The target is a DUF4242 domain-containing protein from an unclassified Bosea, possibly a single domain of it.

Target sequence: MLVRLDRATLKRMKRDARVVFPGVCHAQALEAMARGLGASSFNELRDFGRNYGAILWDSDDSEADKFLRIRGASAQPGGLANLVKGHVIDHEAVPGFDVWIRASGARAGANCVK

Starting nanobody, numbered sequentially along the chain: QVQLQESGGGLVMTGGSLRLSCAVSGRTDSVGAMAWFRQAPGKEREFVSGMNFVRGSTYSADSVKDRFTISRDKTKNTVYLQMNSLKPEDTAVYYCAASQYSAKGAFEYEQFYQYWGQGTQVTVSS

Modelled complex:
């Protein structure tokens, strides 16, 4: 799914990360969020969002769960899915990003016989 | 600020092997991922294989995953593509690409990569 990372969305997600990832400090909650979304750090996630406006998430929480478990913590039920709820976008609705996603989809499906 | 140079292309017989190299220079510490793409005449450029420098994971297109292997020399900031069991369908210009990012799930998209090499021709004959 495509998760929105504009400035307003990221601000809301940062606030909600403390609720979804309890038992760690706020900075660690942000790192758990970033790793769950597929970035290597929160700084990368923020900069990626500034440049691309969204991130492709595979619905796999394992990196966030690993980060928390090492620190004796675990995510709330629903985990990262609850954090991104309301921030998932239809990739057809984001023009610049739609071109990027549509070109990739066309490569995979439309170009099998040319 | 990051420069890529491919080498190792050439003419090879069907069933043969070839190893491509991609040397990275400039701000090499800012590279989070690298990949190989290829473009056959009259076709769009397509993802071949990539590597995440932070996680160490590798990814390959289904059409090459059993024949091509991407690897890295950490000390030289050089990435290799070992191509085995080559077929005429593998004939293309091969491009090395680099990204400042290591974000999961984006490696097959051209827009993920900010830096591109000039390409090296691989020709597989019967």
């Amino acid at each position: 799914m495509l998760v929105r990372l504009d400035r307003a969305t990221l601000k809301r997600m940062k606030r909600d990360a403390r609720v979804v990832f309890p038992g760690v400090c706020h900075a660690q909650a942000l790192e758990a969020m970033a790793r769950g979304l597929g970035a290597s750090s929160f700084n990368e996630l923020r900069d990626f969002g500034r440049n691309y406006g969204a991130i492709l998430w595979d619905s796999d929480d394992s990196e966030a769960d690993k980060f928390l478990r090492i620190r004796g913590a675990s995510a709330q039920p629903g985990g990262l899915a609850n954090l991104v709820k309301g921030h998932v976008i239809d990739h057809e609705a984001v023009p610049g990003f739609d071109v990027w996603i549509r070109a990739s989809g066309a490569r995979a499906g439309a170009n099998c016989v040319k | 600020q990051v420069q890529l140079q491919e080498s190792g292309g050439g003419l090879v017989m069907t069933g043969g092997s070839l190893r491509l190299s991609c040397a990275v220079s400039g701000r090499t510490d800012s590279v989070g991922a690298m990949a190989w793409f290829r473009q056959a005449p009259g076709k769009e450029r397509e993802f071949v294989s990539g590597m995440n420098f932070v996680r160490g994971s590798t990814y390959s297109a289904d059409s090459v995953k059993d024949r091509f292997t991407i690897s890295r020399d950490k000390t030289k900031n050089t990435v290799y593509l070992q191509m085995n069991s080559l077929k005429p369908e593998d004939t293309a210009v091969y491009y090395c690409a680099a990204s400042q990012y290591s974000a999961k799930g984006a490696f097959e998209y051209e827009q993920f990569y900010q830096y591109w090499g000039q390409g090296t021709q691989v020709t597989v004959s019967s």

All structures and effects described here come from computed predictions, not from measurement.

What does Tyr101Phe do in the binder's CDR3? Predicted affinity is essentially unchanged, and the starting design remains the baseline. The swap removes hydrogen bonds to target Asp47 and Asn51, but the ring still lies against Glu44, Asp47, Phe48 and Tyr52, suggesting that it matters more than the hydroxyl.

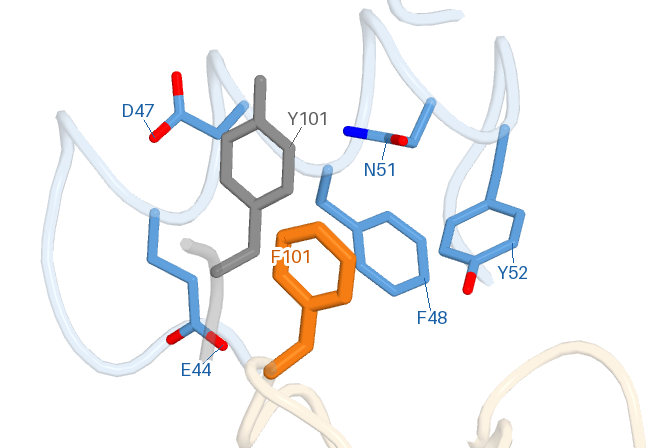
Tyr101Phe beside Glu44, Asp47, Phe48, Asn51 and Tyr52, with the old side chain gray, the new one orange and target residues blue. These views use one predicted model apiece and draw its polar contacts as dashes; only those that persist from model to model count as bonds in the text.

How does the neighboring swap Ser102Asn fare? It is predicted to weaken binding and is dropped. Serine hydrogen-bonds to target Ser40 and Glu44. The variant cannot be placed reliably, perhaps because a longer amide does not fit where the small hydroxyl did.

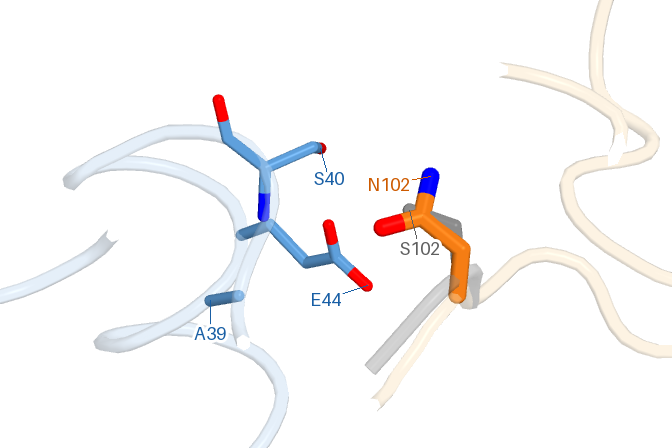
Ser102Asn, overlaid on the baseline pose near target Ala39, Ser40 and Glu44.

What about Tyr101Trp/Ser102Asp/Lys104Arg? Predicted affinity decreases sharply, so the baseline stays. The swaps enlarge the ring, put an acid beside target Glu44, and replace a lysine that forms salt bridges with target Asp58 and Asp60. The resulting pose is uncertain, and this step cannot apportion the blame.

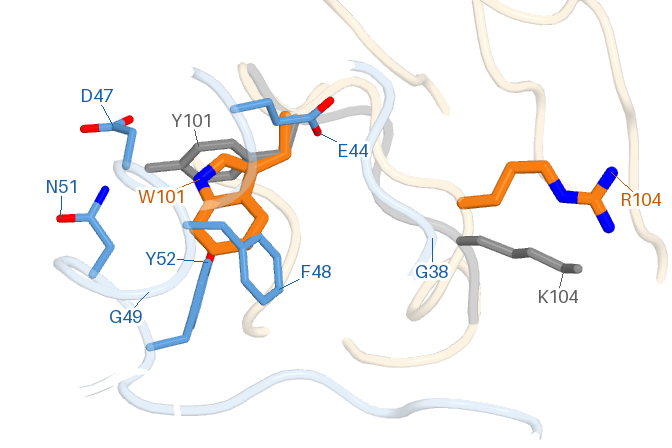
Tyr101Trp and Lys104Arg on the baseline pose, near target Gly38, Glu44, Asp47, Phe48 and Tyr52.

What happens with Tyr101His/Gln111Leu? The pair is predicted to weaken binding greatly and is set aside, with no dependable pose. Histidine offers the target helix a smaller, more polar ring. Binder Gln111 bonds to target Tyr52 through its backbone, which leucine could also do, so that contact alone explains little.

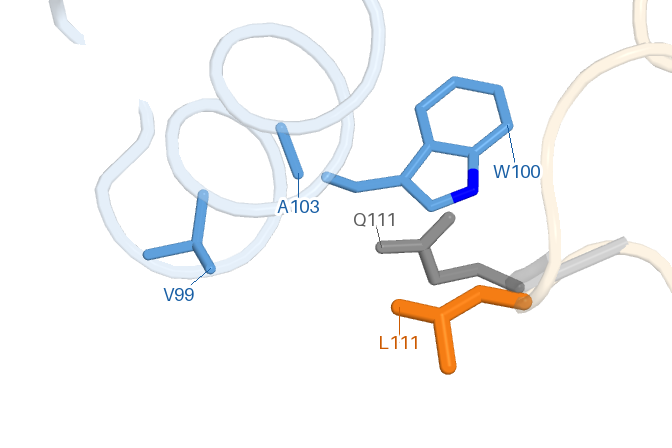
Gln111Leu on the baseline pose, near target Val99, Trp100 and Ala103.

How does Tyr101Arg compare with the baseline? Predicted affinity decreases, and tyrosine stays. A positive charge might seem suited to target Glu44 and Asp47, yet no clear binding mode emerges. A flexible arginine probably cannot replace a flat ring against target Phe48 and Tyr52.

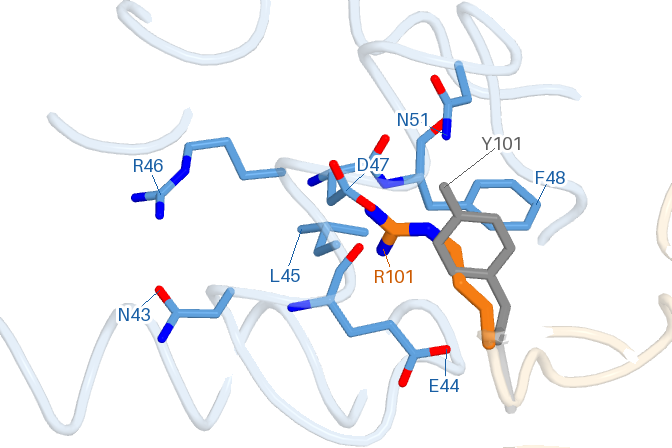
Tyr101Arg on the baseline pose, near target Glu44, Asp47, Phe48 and Asn51.

What follows from Tyr101Trp/Ser102Tyr/Phe112Asp? Predicted affinity decreases steeply, and the set is discarded. No reliable structure results. Bulkier rings may crowd the binder's contact with the target helix, while aspartate puts a charge where Phe112 met the nonpolar face of target Phe48.

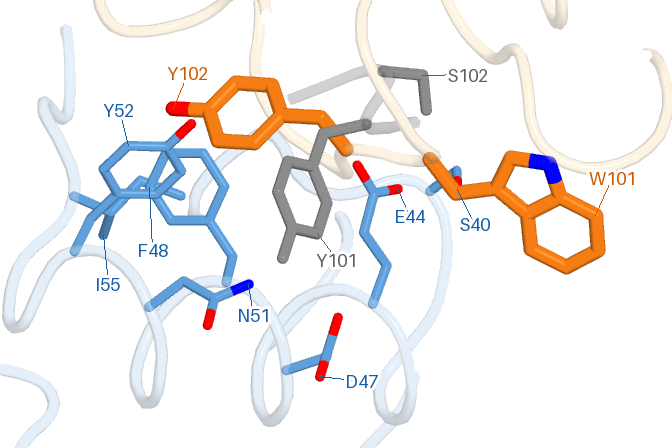
Tyr101Trp and Ser102Tyr on the baseline pose, near target Ser40, Glu44, Asp47, Phe48 and Tyr52.

And Ala103Gly/Glu108Asp? These swaps are predicted to weaken binding substantially and are not kept. Binder Ala103 touches target Phe48 and bonds to Glu44 through its backbone, whereas binder Glu108 has no consistent partner. The pose becomes uncertain. Glycine may cost nonpolar contact and loosen the loop, though it is not tested alone.

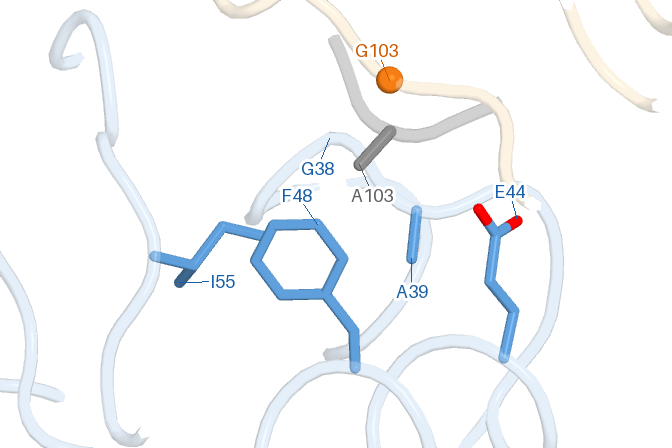
Ala103Gly on the baseline pose, near target Ala39, Glu44, Phe48 and Ile55.

What does Ser102Asp do by itself? Predicted affinity decreases markedly, with no trustworthy pose, and serine stays. Aspartate would replace a hydrogen-bond donor with a negative charge facing target Glu44. Likely repulsion would explain why it fares worse than asparagine, and this swap could account for the Tyr101Trp/Ser102Asp/Lys104Arg result.

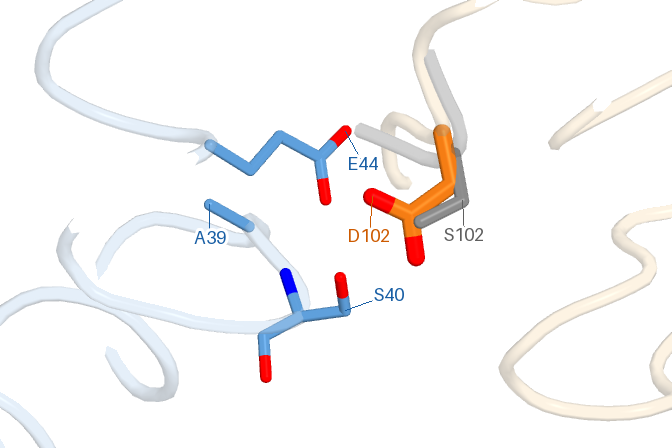
Ser102Asp on the baseline pose, near target Ala39, Ser40 and Glu44.

Where does Tyr101Leu/Ala106Tyr lead? It is predicted to weaken binding, so the baseline holds. Leucine gives up the binder's flat ring, and tyrosine adds bulk where alanine only grazed target Trp100. With the complex poorly defined, either could be responsible.

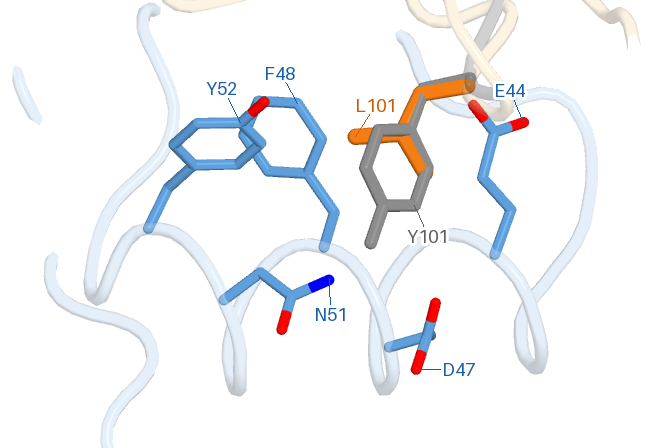
Tyr101Leu on the baseline pose, near target Glu44, Asp47, Phe48, Asn51 and Tyr52.

What is the effect of Arg55Trp/Gly105Asn? Predicted affinity increases, and this becomes the baseline. In CDR2, arginine bonded to the backbone of target Ala39. Tryptophan spreads across target Arg35, Gly38, Ala39, Ser40 and Glu63 and bonds to the Gly38 backbone. In CDR3, glycine scarcely reached target Leu56, whereas asparagine rests against it and hydrogen-bonds to its backbone. Together these contacts appear to outweigh the loss of binder Lys104's salt bridges.

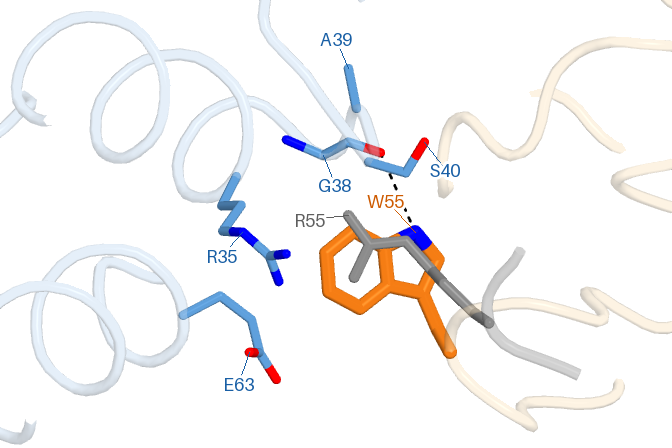
Arg55Trp beside target Arg35, Gly38, Ala39, Ser40 and Glu63.

How does this baseline respond to Tyr101Gly/Tyr109Asn/Phe112Leu? Predicted affinity decreases greatly, and the swaps are dropped. Each removes a binder ring: Tyr101 from the target helix, Tyr109 from its current place against target Trp100 and Ile101, and Phe112 from target Phe48. Losing so much nonpolar surface plausibly explains why no pose is dependable.

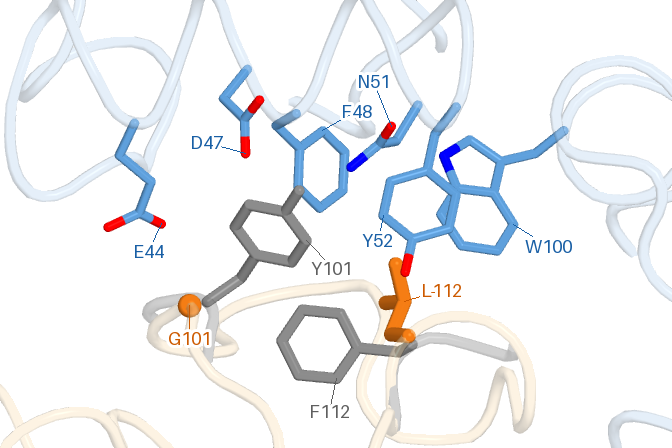
Tyr101Gly and Phe112Leu on the baseline pose, near target Asp47, Phe48, Tyr52 and Trp100.

What does Ala103Pro change? Predicted affinity stays about level, and the swap is not adopted. Proline keeps the contact with target Phe48 but has no backbone NH to offer Glu44. Binder Ser102 also loses its bond to target Ser40, while binder Lys104 regains its salt bridges and Tyr109 meets target Gly96. Gains and losses may cancel.

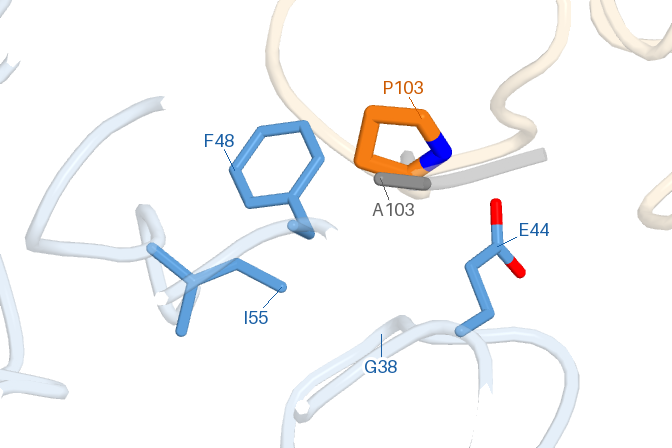
Ala103Pro beside target Gly38, Glu44, Phe48 and Ile55.

What comes of Asn105Asp? It is predicted to weaken binding severely, so asparagine stays. The amide can donate a hydrogen bond to the backbone of target Leu56. Aspartate cannot, and would bring negative charge near target Asp58, a likely reason the variant finds no settled pose.

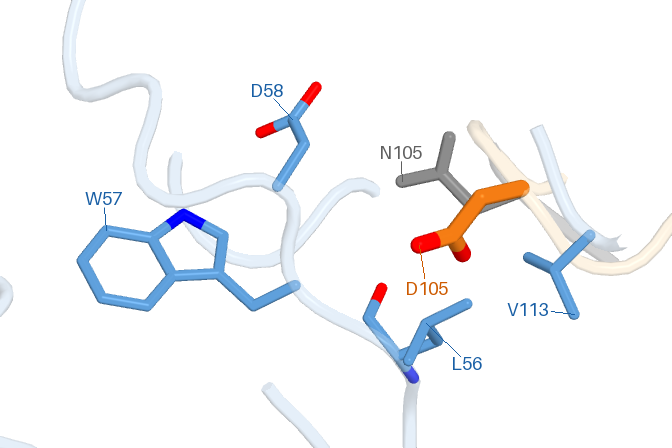
Asn105Asp on the baseline pose, near target Leu56, Trp57 and Asp58.

How about Trp55Met/Ser102His/Tyr109Thr? Predicted affinity decreases considerably, and the baseline stands. Methionine lacks the broad ring and NH that tryptophan presents to target Gly38, histidine may crowd target Glu44, and threonine has less reach than tyrosine. The uncertain structure leaves their shares unresolved.

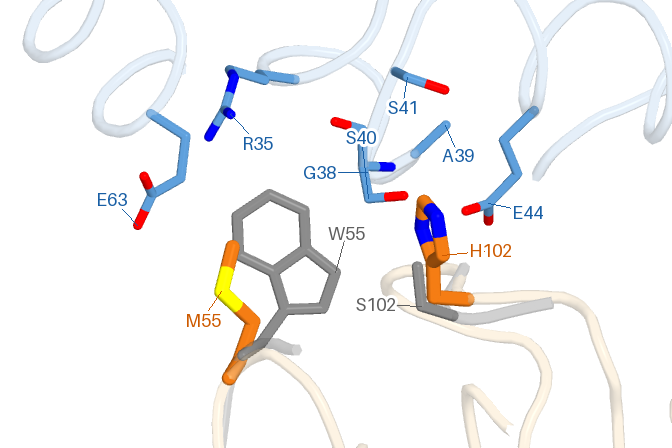
Ser102His and Trp55Met on the baseline pose, near target Arg35, Gly38, Ser40, Glu44 and Glu63.

What does Ala106His do? It is predicted to strengthen binding greatly and joins the baseline. Alanine had no stable contact here. Histidine nestles against target Phe48, Ile55 and Leu56 and hydrogen-bonds to the Leu56 backbone, while binder Asn105 shifts its bond from that backbone to target Asp58. A compact ring with polar nitrogens seems well matched to nonpolar side chains beside an exposed strand edge.

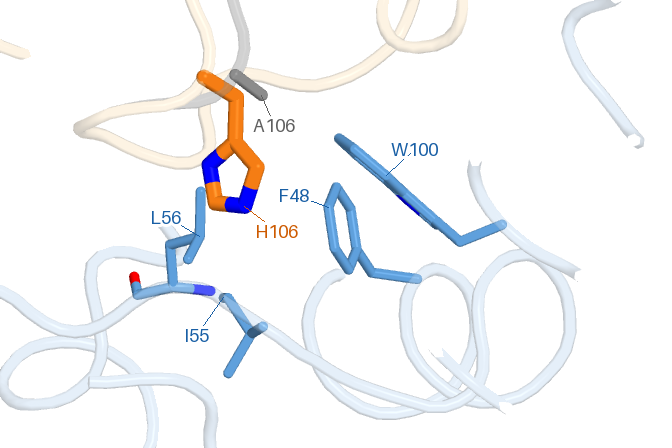
Ala106His beside target Phe48, Ile55, Leu56 and Trp100.

What happens with Tyr101Phe/Tyr109Ile? Predicted affinity decreases sharply, the pose is unreliable, and both tyrosines stay. Binder Tyr109 lies against target Leu56 in this baseline, and branched isoleucine may not reproduce that fit. Since Tyr101Phe was neutral earlier, suspicion falls on position 109, although the baseline has since changed.

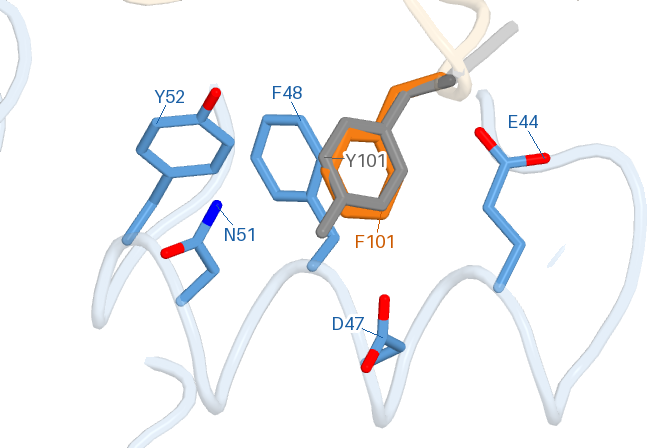
Tyr101Phe on the baseline pose, near target Glu44, Asp47, Phe48, Asn51 and Tyr52.

How does Phe112Ile/Gln114Val fare? It is predicted to weaken binding by a wide margin and is discarded. Isoleucine only brushes target Phe48, where phenylalanine sat firmly. Valine touches target Cys112 but cannot make glutamine's hydrogen bond to target Tyr52. Binder Trp55 also loses its bond to target Gly38, and binder Asn105 switches back from Asp58 to Leu56, suggesting a disturbance across the interface.

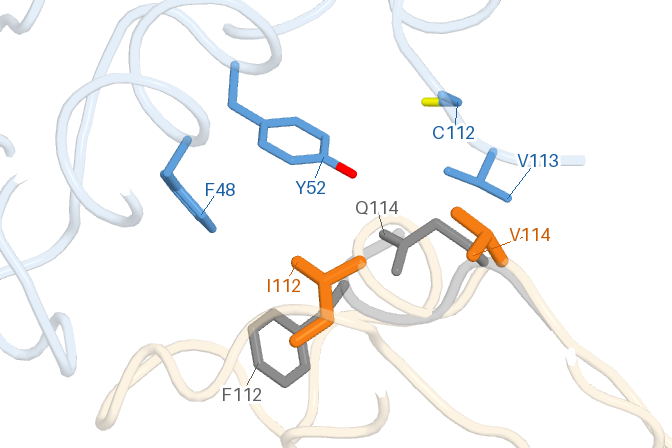
Phe112Ile and Gln114Val beside target Phe48, Tyr52, Cys112 and Val113.

What about Val54Tyr/Ser102Asp/Tyr109Pro? Predicted affinity decreases heavily, without a credible pose, and none is kept. Tyrosine adds bulk where CDR2's valine touched target Ser40, and proline removes the ring lying on target Leu56. Ser102Asp was very costly alone, so this step says little about the other swaps.

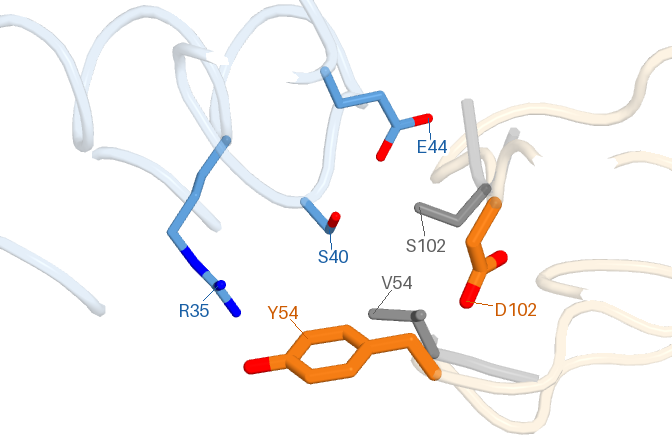
Ser102Asp and Val54Tyr on the baseline pose, near target Arg35, Ser40 and Glu44.

What results from Ala103Val/Phe107Leu/Gln111Gly? Predicted affinity increases, and all three are carried forward. Valine gives up alanine's backbone bond to target Glu44 but fits among Ala39, Glu44, Phe48 and Ile55. Binder position 107 has no lasting contact before or after. Glycine loses glutamine's contact with target Ile101 but keeps the backbone bond to Tyr52, which binder Phe112's backbone now also engages. Binder Val54 and Tyr101 lose touch with target Ser40 and Glu44, respectively. Valine's fuller fit may help, but no swap is isolated.

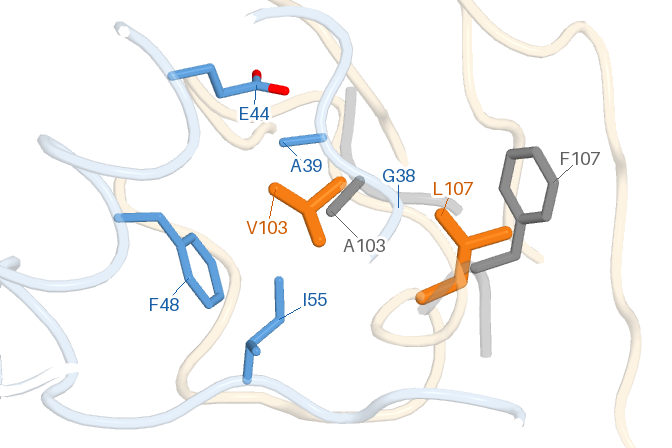
Ala103Val and Phe107Leu, shown with target Gly38, Ala39, Glu44, Phe48 and Ile55.

The best design carries Arg55Trp/Ala103Val/Gly105Asn/Ala106His/Phe107Leu/Gln111Gly. Its interface is modelled with confidence, and its predicted affinity is far above that of the start.

Final sequence: QVQLQESGGGLVMTGGSLRLSCAVSGRTDSVGAMAWFRQAPGKEREFVSGMNFVWGSTYSADSVKDRFTISRDKTKNTVYLQMNSLKPEDTAVYYCAASQYSVKNHLEYEGFYQYWGQGTQVTVSS

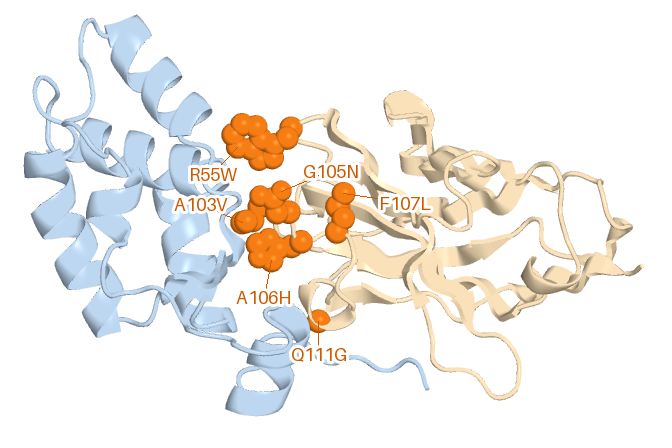
The final complex, with the target pale blue, the binder pale orange and side chains that differ from the start as orange spheres.

The predictions favor a CDR3 that surrounds target Phe48 with rings and compact nonpolar groups: tyrosine at binder position 101 (phenylalanine matched it in the starting design), valine at 103, histidine at 106 and phenylalanine at 112. His106, which also bonds to the target Leu56 backbone, gives the clearest single gain. The favored design also has Tyr109 against target Leu56, Phe97 and Asp98, and CDR2's Trp55 against target Gly38.

Around this core, the predictions favor neutral hydrogen-bonding groups on the binder: a small Ser102 for target Ser40 and Glu44, Asn105 for target Asp58, and Gln114 for target Tyr52. The salt bridges of binder Lys104 appear dispensable. Avoid acids at binder positions 102 and 105, larger side chains at 102, and arginine at 101. Removing the rings at 109 or 112 also looks unfavorable, though that evidence comes only from combined swaps.